# Nanobody variants against a Pseudomonadota cytoplasmic protein

The target was a cytoplasmic protein from Pseudomonadota, or possibly one domain of it.

Target sequence: MNAYRLVISRHGRLLGQFDSETPWAGDAIRDLLQRLPECDGYRTELFIAREERRLLESGPGGLKVLGREPLFQPLPITALLSGTAPEEPLA

Starting nanobody sequence: QLQLVESGGGLVQAGGSLRLSCTASGSVYQIGWFRQGPGKEREFVAYIYWDSGTAYYADSVKGRFTISRDNAKNTLYLQMNSLKSEDTAVYYCAAVYWSGSRATHVWGKGTRVTVSS

Here is the predicted structure of the unmutated complex.
Amino acid sequence: MNAYRLVISRHGRLLGQFDSETPWAGDAIRDLLQRLPECDGYRTELFIAREERRLLESGPGGLKVLGREPLFQPLPITALLSGTAPEEPLA
Amino acid sequence: QLQLVESGGGLVQAGGSLRLSCTASGSVYQIGWFRQGPGKEREFVAYIYWDSGTAYYADSVKGRFTISRDNAKNTLYLQMNSLKSEDTAVYYCAAVYWSGSRATHVWGKGTRVTVSS
Repeated sequence: MNAYRLVISRHGRLLGQFDSETPWAGDAIRDLLQRLPECDGYRTELFIAREERRLLESGPGGLKVLGREPLFQPLPITALLSGTAPEEPLA
Repeated sequence: QLQLVESGGGLVQAGGSLRLSCTASGSVYQIGWFRQGPGKEREFVAYIYWDSGTAYYADSVKGRFTISRDNAKNTLYLQMNSLKSEDTAVYYCAAVYWSGSRATHVWGKGTRVTVSS
């Protein structure tokens, strides 16, 4: 399951980030982008984690997952907007 | 509607260099290069956020390729050094721009780079 992160700044100040692992994360980011336009001073950067580092503990019952650390890497916004199949604008 | 025109592709020997150009007809938010090699899926190569100049690179090209921009010419460059046969691909310029409040994407038609041994 991919995790997505959209880092949000406005007028040069970091506001925070939106993280999602849901099946609808791509749709949510597309919607957020429309609500965070550059003309209103927003800057957004997109990242994806396809892998994660898991913190494990070994015990009598086997391995226990203590935590997860997604391994985020840059994802161009173009790749998200294009989806899994490349599409060109018609006009 | 925003247009992207690529140039600079060609045949080059391994170890050589090539510079790709992409001129945009208007303002862009994010712009970069993708490539598709024979039998492979399209992958990002490098891109920038135009305003800040913040750039990101695929691991396979770090240290060999440099992305840069010229604001006056509204043109993106990809300097490709130490080329390998694995870099053979069609290179596409692609951008995100704002059409009103809508983030819109566009692809160039591509320019072919062939790296011979």

The target site comprised a helix and loop at Leu33–Glu38, a strand at Tyr42–Phe47, and a Pro74–Pro76 loop leading into a helix at Ile77–Ser82. Numbering is sequential along each chain and follows no antibody scheme. All structures and changes in binding were computed, not measured. Each trial mutated the nanobody in its best form so far, termed the reference, and was compared with it.

Trial 1. Gln30→Tyr + Tyr47→Phe ranked far worse than the starting design. Binder Gln30, in CDR1, had hydrogen-bonded to the backbone of target Ile77 and Thr78. Binder Tyr47, bordering CDR2, had lain against the target's Pro74–Pro76 loop and bonded to its Leu75 backbone. The variant could not be placed reliably. Added bulk at position 30 or the missing hydroxyl at 47 could have been responsible.

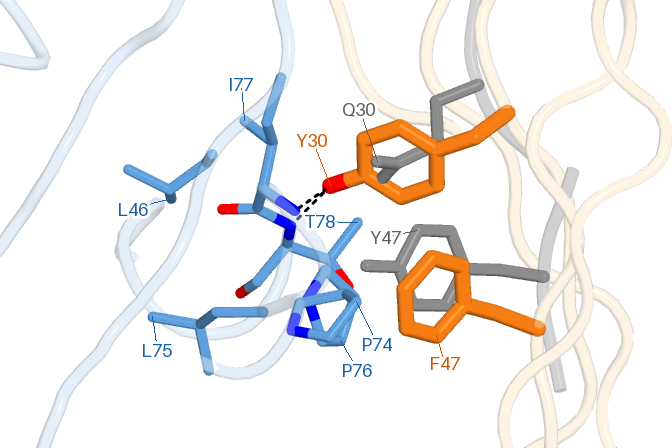
Gln30→Tyr + Tyr47→Phe near target Pro74–Thr78, with old side chains in gray, new ones in orange and target residues in blue. These views use one predicted model apiece and draw its polar contacts as dashes; the text follows the consensus of the predictions, so the two can differ.

Trial 2. Gln30→Glu was predicted to be neutral and was not retained. Glutamate, nearly identical in shape to glutamine, preserved the packing against target Pro76 and Ile77 and the bonds to the helix backbone. An added hydrogen bond to the target's Thr78 side chain brought no evident advantage.

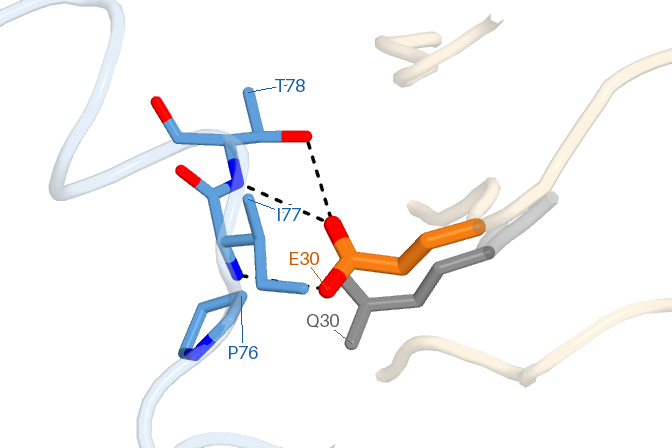
Gln30→Glu beside target Pro76, Ile77 and Thr78.

Trial 3. Ala103→Leu, in CDR3, was predicted to improve binding and entered the reference. Alanine had only grazed target Leu81, whereas leucine packed against target Leu33 and Leu81, and its backbone bonded to target Gln34. The larger nonpolar side chain probably helped by bridging the two helices, although binder Trp98 lost contact with target Leu33.

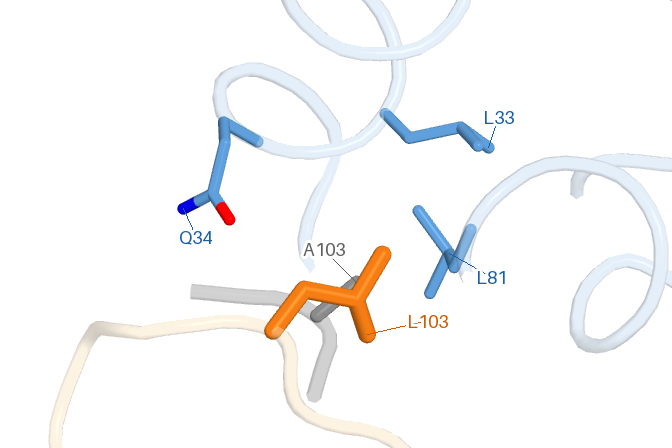
Ala103→Leu with target Leu33, Gln34 and Leu81.

Trial 4. Tyr29→Phe, in CDR1, was strongly disfavored by the calculation. The ring still rested against target Glu38 and Ile77, but the hydrogen bonds to the side chain and backbone of target Thr44 disappeared. Binder Tyr49 also shifted its bond along the target backbone from Thr44 to Leu46. Because only a hydroxyl was removed, that group appeared to anchor the binder to the strand.

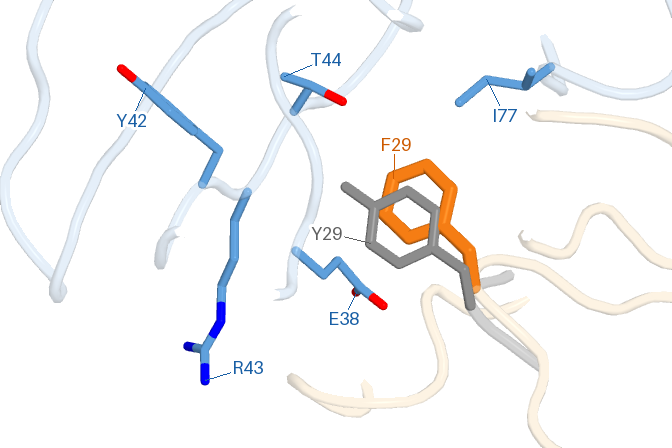
Tyr29→Phe with target Glu38, Thr44 and Ile77.

Trial 5. Ala55→Thr + Ser101→Gly ranked worse. Neither residue at binder position 55 made steady contact with the target. In CDR3, the Ser101 backbone had bonded to target Gln34, which glycine merely brushed. A more flexible loop may have been the cost, but the mutations were not tested separately.

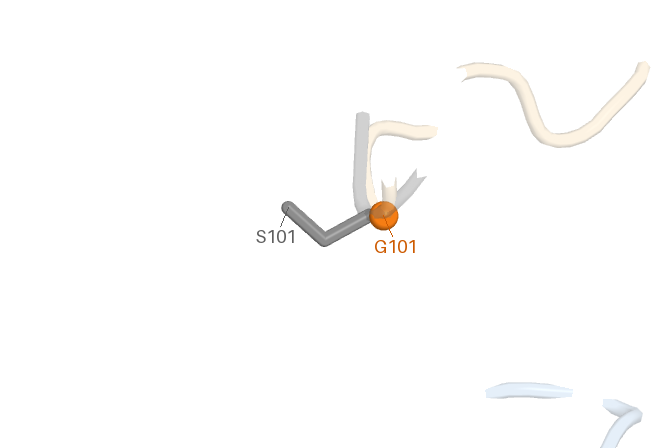
Ser101→Gly, with no target residue near enough to be drawn.

Trial 6. With Val96→Ala + His105→Ala, both in CDR3, the modelled interface improved, and the pair was carried forward. Valine had packed against target Ile77, Thr78 and Leu81, which Ala96 scarcely reached, while Ala105 kept the histidine's contact with target Leu81. Binder Tyr29 gained contact with target Arg43, but binder Leu103 and Trp107 parted from target Leu33 and Thr78, respectively. Smaller side chains may have eased the fit against the helix, although the contacts did not clearly explain the gain.

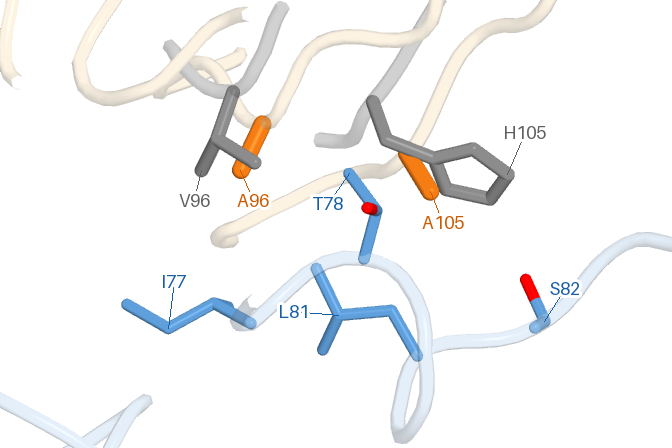
Val96→Ala + His105→Ala facing target Ile77, Thr78, Leu81 and Ser82.

Trial 7. Tyr47→Met + Tyr56→Ile was predicted to be highly deleterious. Binder Tyr47 had covered the target's Pro74–Pro76 loop, while binder Tyr56, just beyond CDR2, had contacted target Phe47 and Pro74 and hydrogen-bonded to target Glu45. No dependable binding geometry emerged for the variant. Aromatic rings pack well against proline, so losing the rings along with their hydroxyls was a plausible cause.

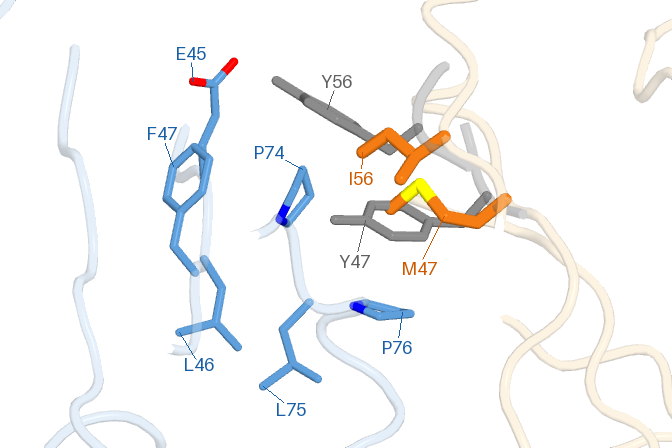
Tyr47→Met + Tyr56→Ile near target Glu45, Phe47 and Pro74–Pro76.

Trial 8. The calculation disfavored Tyr29→Gln + Tyr49→Glu. Binder Gln29 touched target Glu38 but lost the bonds to target Thr44. In CDR2, Tyr49 had lain along target Arg43–Glu45, whereas glutamate gave up that packing and brought a negative charge close to target Glu38. Both repulsion and a looser hold on the strand may have contributed.

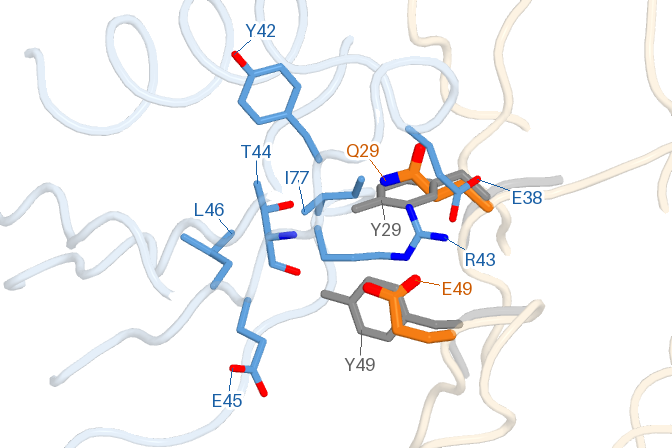
Tyr29→Gln + Tyr49→Glu with target Glu38, Tyr42–Leu46 and Ile77.

Trial 9. Tyr29→Asn + Ala95→Ser ranked far worse. Asparagine hydrogen-bonded to target Glu38 but lacked the tyrosine's contacts with target Arg43, Thr44 and Ile77. Binder position 95, at the base of CDR3, remained in marginal contact with target Thr78. The result was consistent with a need for tyrosine's reach and hydroxyl, though an effect of the serine could not be excluded.

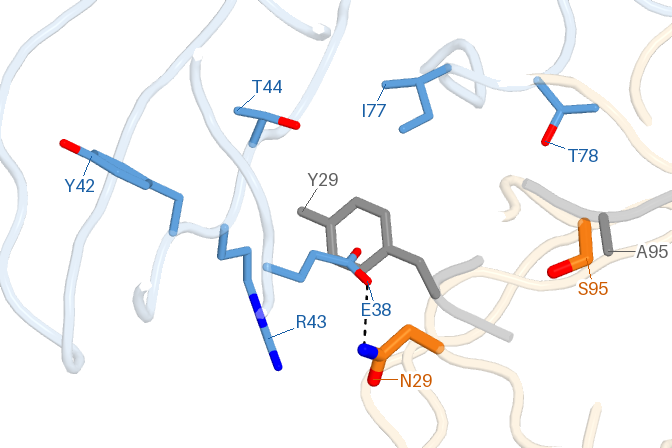
Tyr29→Asn + Ala95→Ser with target Glu38, Arg43, Thr44, Ile77 and Thr78.

Trial 10. Tyr49→Asn was predicted to impair binding. A hydrogen bond to target Glu45 replaced the packing along target Arg43–Glu45 and the bond to the Thr44 backbone. Binder Gln30 and Tyr47 also lost contact with target Pro76 and Pro74, respectively. A short polar side chain apparently could not substitute for a broad ring on the strand.

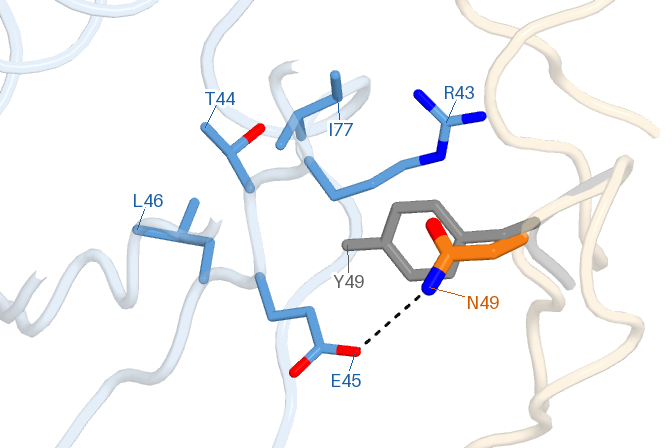
Tyr49→Asn beside target Arg43–Leu46 and Ile77.

Trial 11. Gln30→Tyr, this time alone, was heavily disfavored by the calculation. Glutamine had fitted against target Pro76 and Ile77 and bonded to the Ile77 backbone, but the tyrosine variant yielded no trustworthy complex. The ring was probably too large for this space, which could also account for trial 1 and left the effect of Tyr47→Phe unresolved.

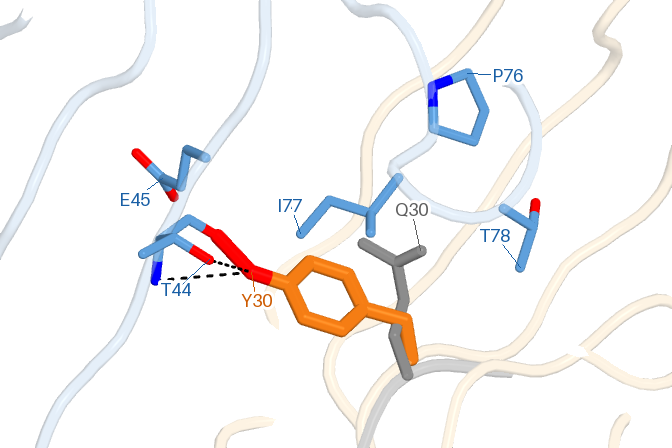
Gln30→Tyr with target Thr44, Glu45 and Pro76–Thr78.

Trial 12. With Ala96→Asp, the modelled interface deteriorated sharply. Aspartate packed more closely than alanine against target Ile77, Thr78 and Leu81 and hydrogen-bonded to Thr78, while binder Tyr29 lost contact with target Ile77. Stripping water from a carboxylate on this largely nonpolar patch probably cost more than the new bonds returned.

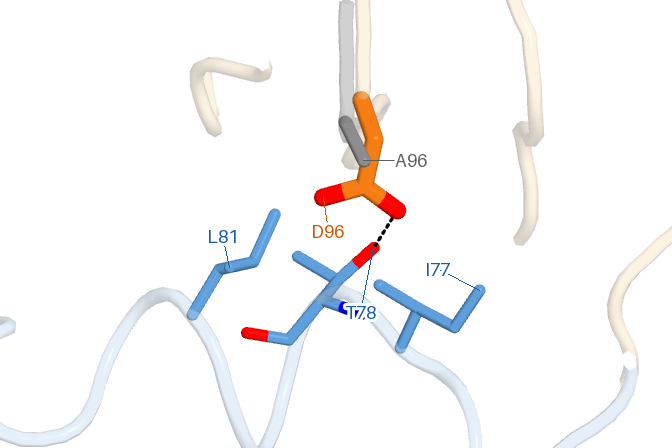
Ala96→Asp facing target Ile77, Thr78 and Leu81.

Trial 13. Gln30→Glu, repeated on the current reference, was predicted to be beneficial and was retained. Here glutamine had bonded only to the target's Ile77 backbone, and glutamate added bonds to the backbone and side chain of target Thr78. A carboxylate suits the start of a helix, where backbone NH groups are exposed. Binder Asp51 also gained a salt bridge with target Arg43. The contrast with trial 2 suggested that the benefit depended on the intervening CDR3 mutations.

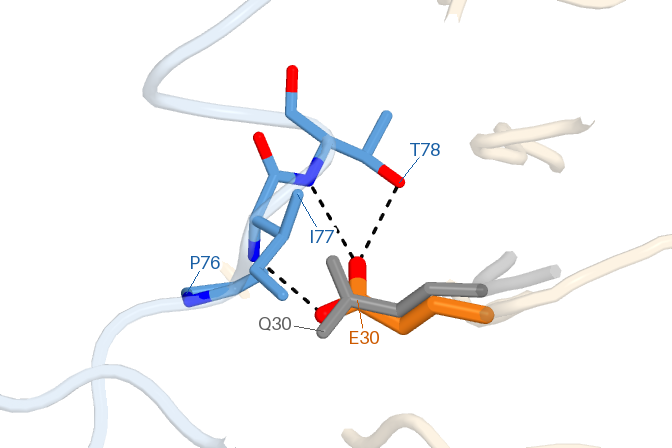
Gln30→Glu with target Pro76, Ile77 and Thr78.

Trial 14. Thr54→Arg + Arg102→Phe ranked about level with the reference, which was kept. In CDR2, Arg54 turned a glancing contact with target Glu45 into a salt bridge. In CDR3, Phe102 packed against target Gln34, which arginine had hardly reached. These contacts may have been too peripheral to matter, or the mutations may have offset each other.

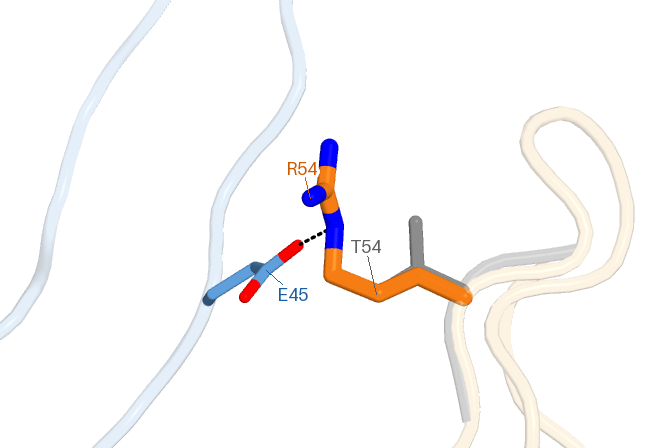
Thr54→Arg beside target Glu45.

Trial 15. Glu30→Arg was predicted to impair binding severely. Glutamate had bonded to target Ile77 and Thr78, whereas the arginine variant could not be positioned with confidence. Its long, positive side chain cannot accept hydrogen bonds from backbone NH groups and was probably mismatched to the helix start in both size and charge.

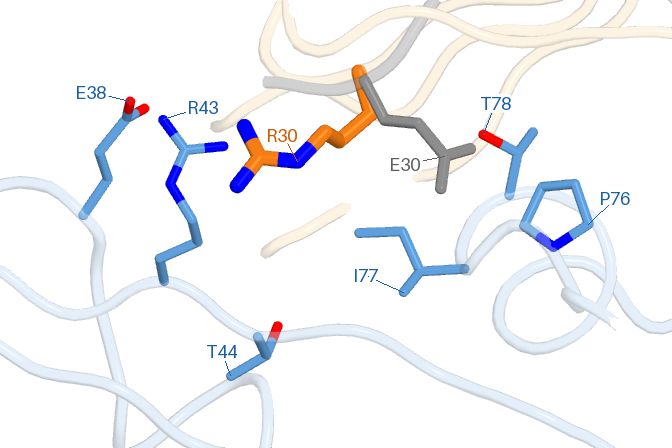
Glu30→Arg with target Glu38, Arg43, Thr44 and Pro76–Thr78.

Trial 16. Ala105→Ser was predicted to be neutral and was not adopted. Packing against target Leu81 gave way to faint contacts with target Thr78, Leu81 and Ser82, suggesting that this position tolerated either small residue.

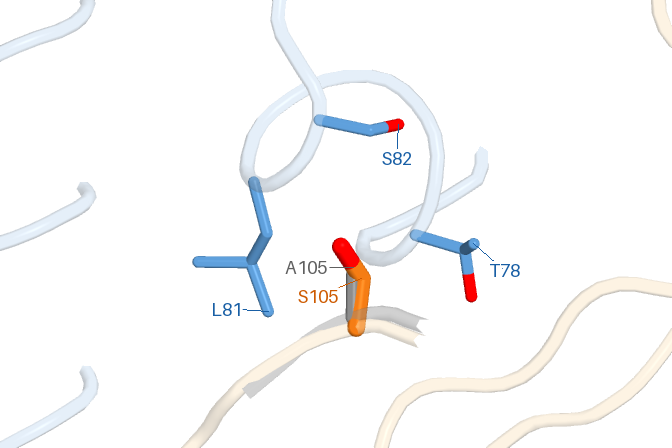
Ala105→Ser near target Thr78, Leu81 and Ser82.

The best design overall came from trial 13 and carried Gln30→Glu + Val96→Ala + Ala103→Leu + His105→Ala. It ranked far better than the start, and its interface was predicted with confidence.

Final nanobody sequence: QLQLVESGGGLVQAGGSLRLSCTASGSVYEIGWFRQGPGKEREFVAYIYWDSGTAYYADSVKGRFTISRDNAKNTLYLQMNSLKSEDTAVYYCAAAYWSGSRLTAVWGKGTRVTVSS

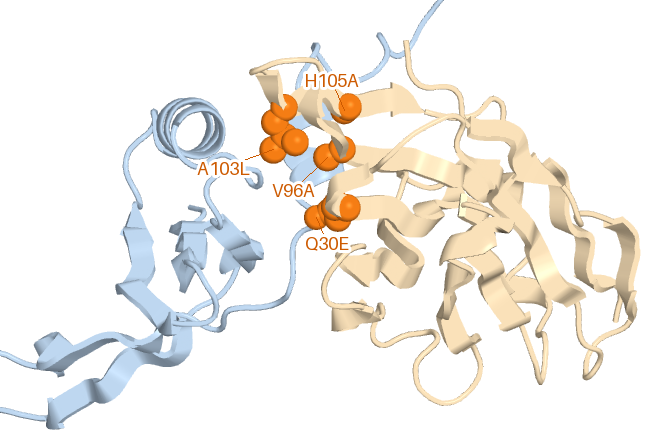
The whole final complex, with the target in pale blue, the binder in pale orange and side chains that differ from the start as orange spheres.

The predictions favored a binder that gripped the target's strand and proline-rich loop with tyrosines and capped the adjoining helix. Binder position 29 called for tyrosine, with its hydroxyl bonded to target Thr44. Position 30 called for a medium-sized hydrogen-bond acceptor facing target Ile77 and Thr78, preferably glutamate alongside the final CDR3. Tyrosine was also preferred at binder position 49 and, judged as a pair, at 47 and 56. Against the target helices, the calculation favored leucine at binder position 103 and small residues jointly at 96 and 105. The changes predicted to be worth avoiding were replacement of these tyrosines, bulky or positive residues at 30, and a negative charge at 96, even where the new side chain formed hydrogen bonds of its own.